# Designing a minibinder against an MPN domain-containing protein

Our target is an MPN domain-containing protein from Ecdysozoa.

Target sequence: MPSELSTTQVIVNPLVLISVVDHFNREGKIGNQKRVVGVLLGFWRAKGVLDVSNSFAVPFDEDDKDKSVWFLDHDYLENMYGMFKKLSPRERVVGWYHTGPKLCQNDIAINELIRRYCPNSVLVIIDAKPKYFGPPTEAYIAVEEVHDDGSPTSKTFEHVPSKVVLSNYANFFTKER

Starting binder: FAGKSVPQLRKFFRDVSRDFSRLVREFKAKNPDNKALRQTGGEVDMNLEDPYVFALFEKMLAAYRRNLAKLQ

Folding the sequences together gives this model.
């Protein structure tokens, strides 16, 4: 049974934040000021507790005026996921991220695409211009919204607590002999 | 990361992890009373809203970048 309602805490490795900040800065140096989108890798370390241990950016484009027009490079995603699975077989796609700074209208649709890889997909908004003011991550899960006026159910994002933890037990880069 | 081999990436992530661990140890030695960086067993909680912990994060970013330069 999918446990999309069971994620109650998201633990983010600083490697994830650092790699996202670095990528965002590199894109900014070539004039790209659009948000960065990528895939989160990890595992559930306990019931409801998601460990996000790595990530990779995925080429993404969207129309500034028509929020329903967007593109995520599936071939790149599949290629990179294949490589990361060889690096660390315990890690799988657990969600996706973007640099926001806010939830966007099309994020529900993008989340549904990521759910093909992980039904319990988590969205993490990562602060690409971090200062020590405000939280570095904001995590969300999609939940069904029941409308009181009889409208069809839809999905919306619900906030989930997140924190940054460096773990020495994450041995996903172990040499194979 | 495209165009790199699995062994190259494995070394990269291993080296980054080693540098992160070293930087945390140095931080704790210099700032033993800082509650914004809390170690419980093999895990280190990092409160990046604290200016000293944020400075550590910046050092970790620099170490990441140095290792990335070697990969490229």
């Amino acid at each position: 049974m999918p446990s999309e309602l069971s994620t109650t805490q998201v633990i983010v490795n600083p490697l994830v934040l650092i790699s996202v900040v670095d990528h965002f800065n590199r894109e900014g140096k070539i004039g790209n000021q659009k948000r960065v989108v990528g895939v989160l890798l990890g595992f559930w370390r306990a019931k409801g507790v998601l460990d996000v241990s790595n990530s990779f950016a995925v080429p993404f484009d969207e129309d500034d005026k028509d929020k329903s027009v967007w593109f995520l490079d599936h071939d790149y995603l599949e290629n990179m996921y294949g490589m990361f699975k060889k690096l660390s077989p315990r890690e799988r796609v657990v969600g996706w991220y973007h640099t926001g700074p806010k939830l966007c209208q099309n994020d529900i649709a993008i989340n549904e695409l990521i759910r093909r890889y992980c039904p319990n997909s988590v969205l993490v908004i990562i602060d690409a211009k971090p200062k020590y003011f405000g939280p570095p991550t904001e995590a969300y899960i999609a939940v069904e919204e029941v409308h009181d006026d009889g409208s069809p159910t839809s999905k919306t994002f619900e906030h989930v607590p997140s924190k940054v933890v460096l773990s020495n037990y994450a041995n996903f880069f172990t040499k194979e002999r | 990361f495209a165009g790199k081999s699995v062994p190259q990436l494995r070394k990269f992530f291993r080296d980054v992890s080693r540098d992160f661990s070293r930087l945390v140890r140095e931080f704790k030695a210099k700032n033993p009373d800082n509650k914004a960086l809390r170690q419980t067993g093999g895990e280190v909680d990092m409160n990046l809203e604290d200016p000293y912990v944020f400075a550590l994060f910046e050092k970790m970013l620099a170490a990441y970048r140095r290792n990335l330069a070697k990969l490229q």

Every structure and outcome here is a prediction; none comes from an experiment.

## The binder's strand and second helix

We begin with p.Glu43Pro/p.Leu61Phe, a poorer predicted binder than the start. Phenylalanine extends its reach from the target's Ile18 to Val21 and Asp22, but proline gives up a salt bridge to target Arg45. Proline also suits strands badly, so it may be the costlier edit.

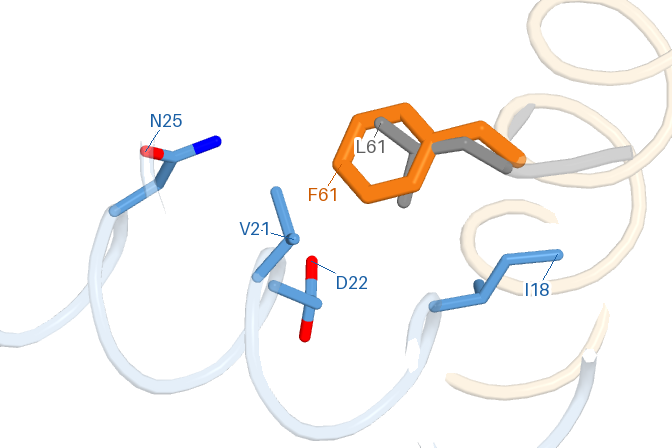
Here is p.Leu61Phe, old side chain gray and new orange, with target Ile18, Val21 and Asp22 in blue. These views use one predicted model apiece and draw its polar contacts as dashes; the text counts only contacts that most of the models share.

The mutant p.Gly42Asp/p.Glu49Met is also a poorer predicted binder. Methionine trades packing against target Gly134 for a backbone hydrogen bond with Phe133. Meanwhile, binder position 42 loses its backbone bond to target Asn168, and the salt bridges to target Arg45 and Lys163 disappear, perhaps outweighing the gains.

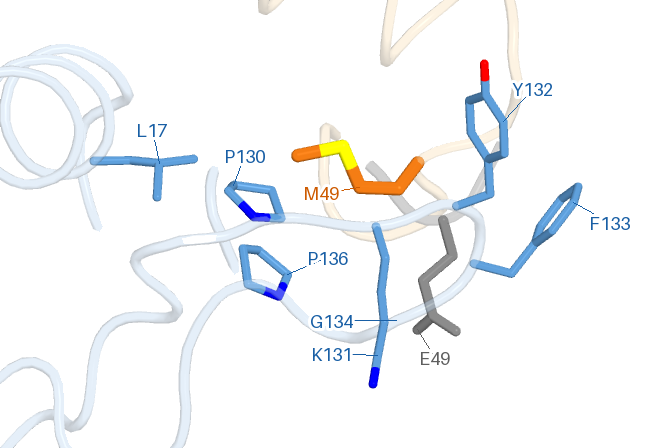
The edit p.Glu49Met beside target Phe133 and Gly134.

With p.Phe54Leu/p.Leu61Ile, we get a poorer predicted binder. Isoleucine preserves the contact with target Ile18. But where the binder's Phe54 lies along target Pro130, Lys131 and Tyr132, leucine only grazes Lys131, suggesting that this loop needs a broad ring.

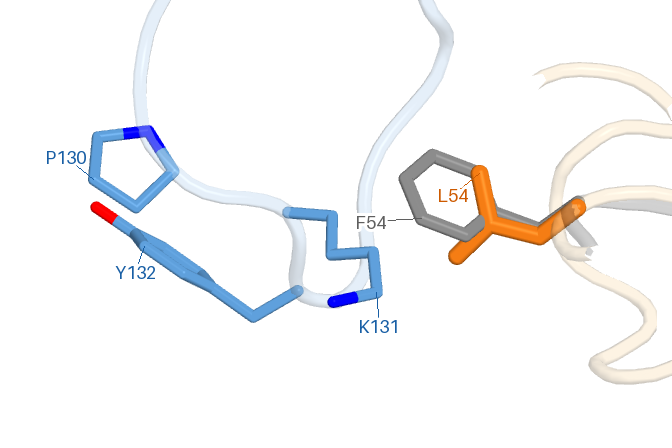
The edit p.Phe54Leu beside target Pro130, Lys131 and Tyr132.

Next, p.Met46Thr/p.Phe54Leu yields a poorer predicted binder. Leucine again fails to settle against the target loop. Threonine hydrogen-bonds to the backbone of target Val164 but lacks methionine's contact with Pro14. Either shortened side chain could be responsible.

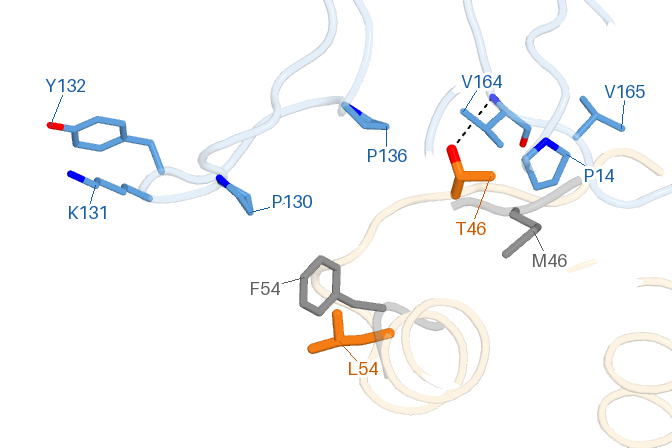
The edits p.Met46Thr/p.Phe54Leu with target Pro14, Tyr132 and Val164.

For p.Phe1Leu/p.Met46Val, predicted binding is essentially unchanged. Leucine still meets target Met80 and Phe84. Valine leaves target Pro14 but keeps the backbone bond to Val164 and nestles against Val164, Val165 and Leu166, which may compensate. We keep the starting design.

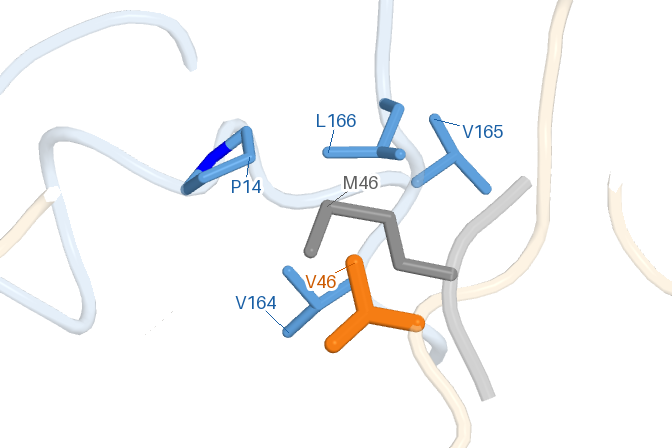
The edit p.Met46Val with target Pro14, Val164, Val165 and Leu166.

## Along the binder's helices

Now take p.Leu9Met/p.Met46Val, a poorer predicted binder. Methionine adds target Phe84 to leucine's partners, Met83 and Leu87. Valine again loses target Pro14, and this time packs only against Val164. That thinner packing might matter, though we cannot separate it from the methionine's effect.

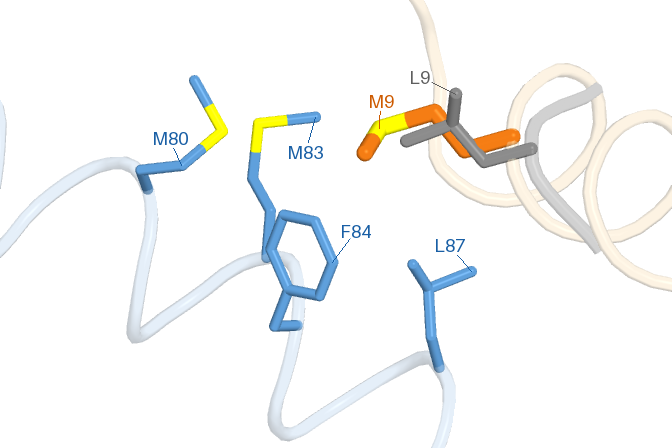
The edit p.Leu9Met among target Met83, Phe84 and Leu87.

The pair p.Asp50Gly/p.Leu68Thr makes a poorer predicted binder. Threonine turns a glancing contact with target Arg26 into a hydrogen bond, while glycine, like aspartate, only brushes target Tyr132. These contacts don't explain the decline, though the binder's Val6, Leu9 and Phe20 lose some packing elsewhere.

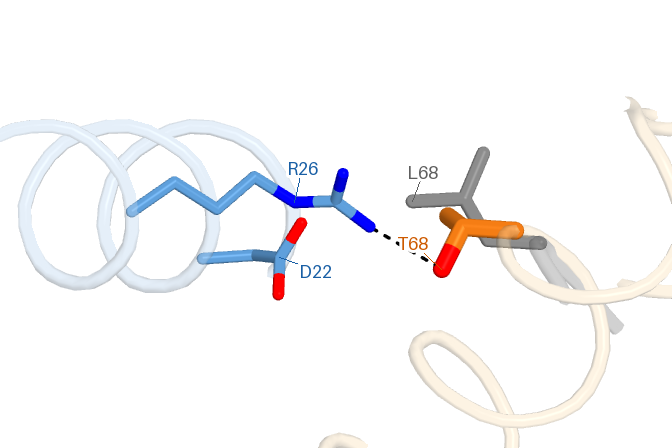
The edit p.Leu68Thr near target Asp22 and Arg26.

From p.Arg10Gln/p.Met60Lys comes another poorer predicted binder. Glutamine rests against target Leu87 and Phe173 but drops arginine's hydrogen bond to the Lys86 backbone. The new lysine bonds to the backbone of target Leu166 and leaves Pro14. Its charge may be unwelcome beside the target's nonpolar Ile18.

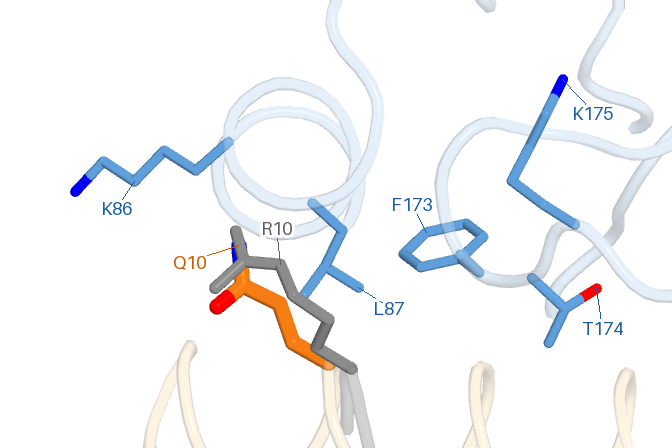
The edit p.Arg10Gln near target Lys86, Leu87 and Phe173.

The mutant p.Phe13Tyr/p.Tyr64Ala is a poorer predicted binder. The new tyrosine keeps phenylalanine's contacts and adds a hydrogen bond to target Asn54. Alanine, however, cannot replace a ring spanning target Leu15, Ile18, Ser19 and Asp22, and that seems the likelier cause.

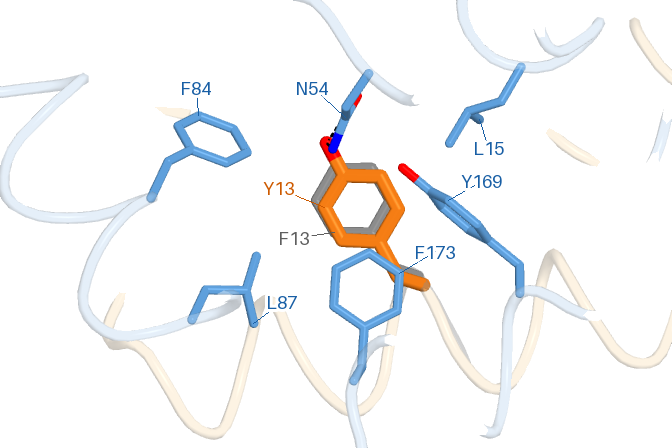
The edit p.Phe13Tyr among target Leu15, Asn54, Phe84 and Leu87.

With p.Phe13Trp/p.Phe57Ile, we have a much poorer predicted binder. Tryptophan retains target Leu15 and Phe84 but loses Asn54 and Leu87. Isoleucine scarcely reaches target Ile18, where phenylalanine covers both Leu17 and Ile18. Plausibly, one replacement is too bulky and the other too small.

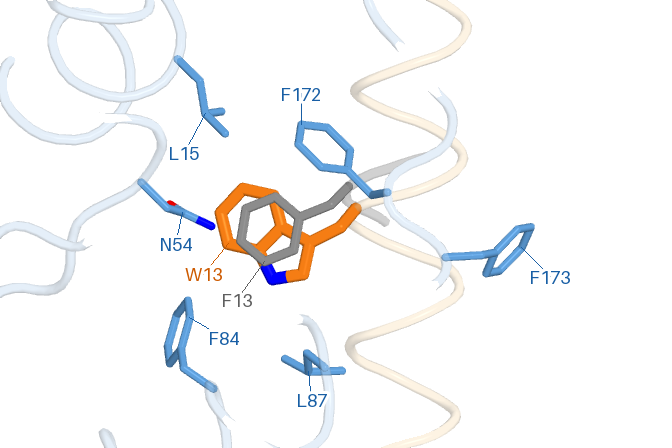
The edit p.Phe13Trp among target Leu15, Asn54, Phe84 and Leu87.

## The strand and its flanking loops

The mutant p.Leu9Ile/p.Gly42Ala is a comparable predicted binder. Isoleucine maintains the packing against target Met83 and Leu87. Alanine loses the backbone bond to target Asn168, so that bond appears dispensable here. The start remains the best design so far.

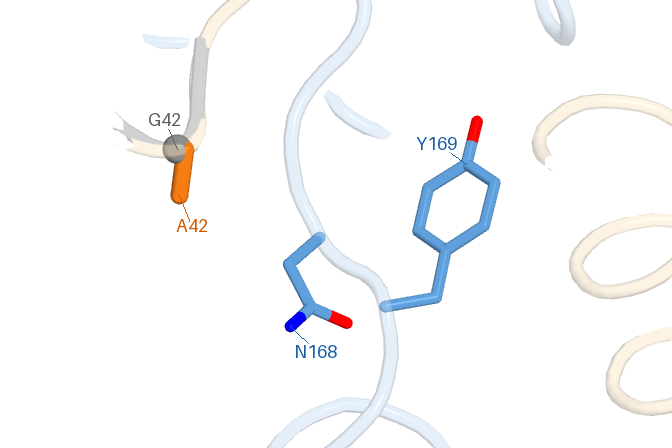
The edit p.Gly42Ala beside target Asn168 and Tyr169.

Now take p.Gly42Asp/p.Asp45Trp, a better predicted binder. The new aspartate keeps glycine's backbone bond to target Asn168. Tryptophan replaces a salt bridge to target Lys163 with packing against Lys163 and Val165. Remember that much of a lysine is hydrocarbon, and covering it may be worth more than pairing its charge. Neither edit is tested alone, and both go into the new best design so far.

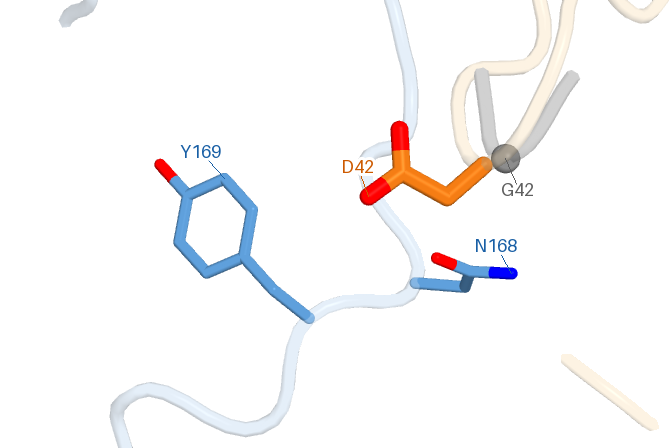
The edit p.Gly42Asp beside target Asn168 and Tyr169.

On that background, p.Glu49Met/p.Pro51Ala gives a far poorer predicted binder. Beforehand, the binder's Glu49 lies against target Gly134, and its Pro51 has no consistent partner. The mutant cannot be placed reliably on the target, so contacts offer no explanation. Proline may help shape the start of the binder's second helix.

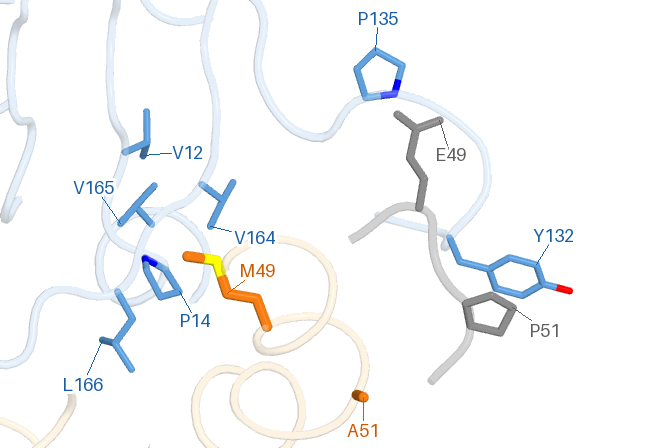
The edits p.Glu49Met/p.Pro51Ala, overlaid on the earlier design's pose, with target Tyr132 and Pro135.

Next comes p.Leu48Lys/p.Gln72Glu, likewise a much poorer predicted binder. Lysine abandons leucine's contact with target Pro136, instead meeting Val164 and hydrogen-bonding to Thr137. The binder's last residue only skims target Arg26 either way, so suspicion falls on putting a charge in leucine's nonpolar site.

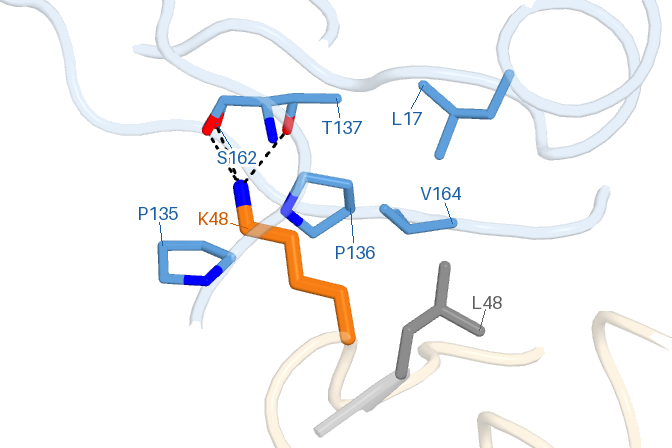
The edit p.Leu48Lys near target Pro136, Thr137 and Val164.

## The binder's amino terminus and first helix

With p.Ala2Pro/p.Arg10Lys, we get a better predicted binder. Proline lightly touches target Tyr76, whereas alanine has no stable contact. Lysine settles against target Leu87, which arginine only grazes in the preceding design. Closer packing or a stiffer terminus could account for the gain, and we carry both edits forward.

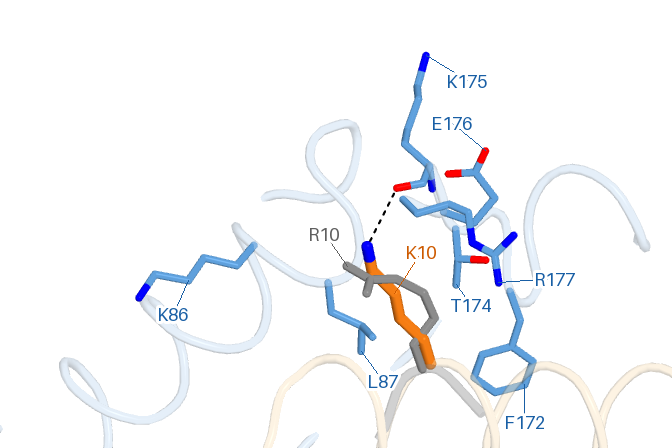
The edit p.Arg10Lys near target Lys86, Leu87 and Phe172.

The mutant p.Phe1Leu/p.Ser17Asp is a better predicted binder again. Serine hardly engages the target, but aspartate packs against its Asn168 and Tyr169 and hydrogen-bonds to the backbone of Tyr169 and Ala170. Those residues begin a helical turn, where exposed amide groups typically welcome a carboxylate. This probably outweighs the packing that leucine surrenders at target Met80 and Phe84. Both edits join the best design so far.

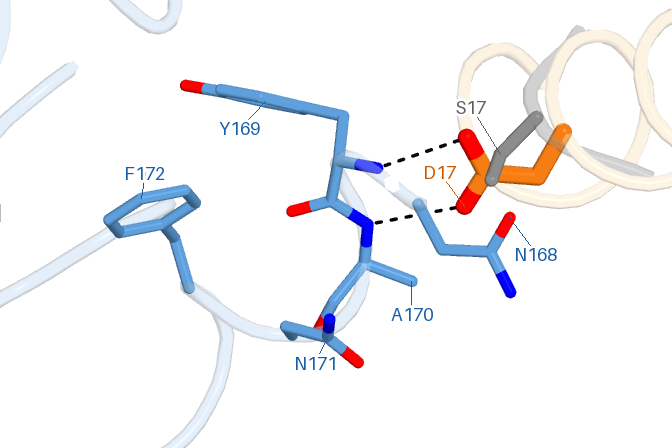
The edit p.Ser17Asp beside target Asn168, Tyr169 and Ala170.

Adding p.Phe13Tyr/p.Met60Phe leaves predicted binding about level. Tyrosine keeps the existing packing and again hydrogen-bonds to target Asn54, while the new phenylalanine meets methionine's target partners, Pro14, Ile18 and Leu166. Packing lost by the binder's Phe20 and Met46 may offset any benefit. Neither edit is kept.

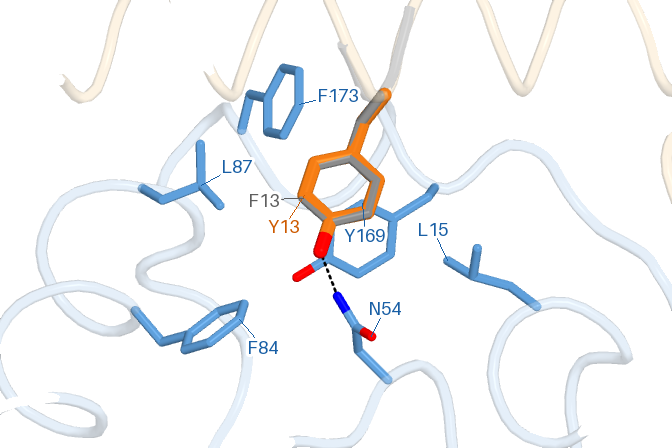
The edit p.Phe13Tyr among target Asn54, Leu87, Tyr169 and Phe173.

## The interface as a whole

Our best design overall carries p.Phe1Leu/p.Ala2Pro/p.Arg10Lys/p.Ser17Asp/p.Gly42Asp/p.Asp45Trp. It is a far better predicted binder than the start, with a confidently modelled interface.

Final binder: LPGKSVPQLKKFFRDVDRDFSRLVREFKAKNPDNKALRQTGDEVWMNLEDPYVFALFEKMLAAYRRNLAKLQ

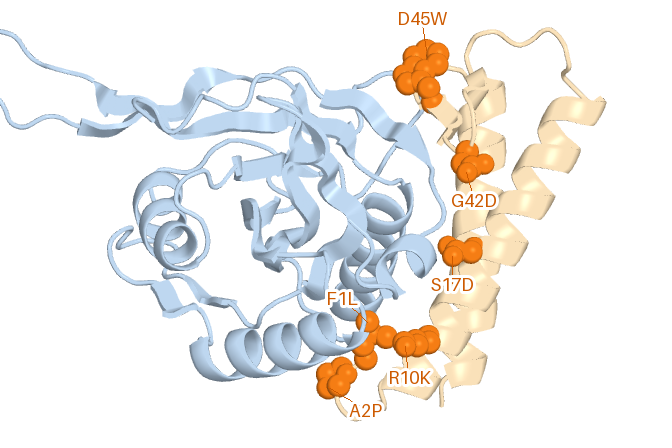
The final complex, target pale blue and binder pale orange, with changed side chains as orange spheres.

So what does this target want? The predictions favor broad nonpolar coverage by the binder's rings: Phe13 against target Leu15 and Leu87, Phe54 along the target's Pro130 to Tyr132 loop, and Phe20, Phe57 and Tyr64 around target Ile18. They also favor keeping the binder's Leu48 and Met60 nonpolar, and its Val44 and Met46 backbone-paired with target Leu166 and Val164, with binder Glu43 facing target Arg45.

On that foundation, they favor a binder with Trp45 over target Lys163 and Val165, Lys10 against target Leu87, and Asp17 accepting backbone hydrogen bonds from target Tyr169 and Ala170. Each arrives with a companion edit, so individual credit remains an inference.

With the same caution, the predictions argue against shrinking the binder's rings at 54, 57 and 64, placing tryptophan at 13, putting lysine at 48 or 60, replacing Glu49 with methionine, or introducing proline into the strand. A new hydrogen bond is no guarantee of better predicted binding, so always ask what packing is given up alongside it.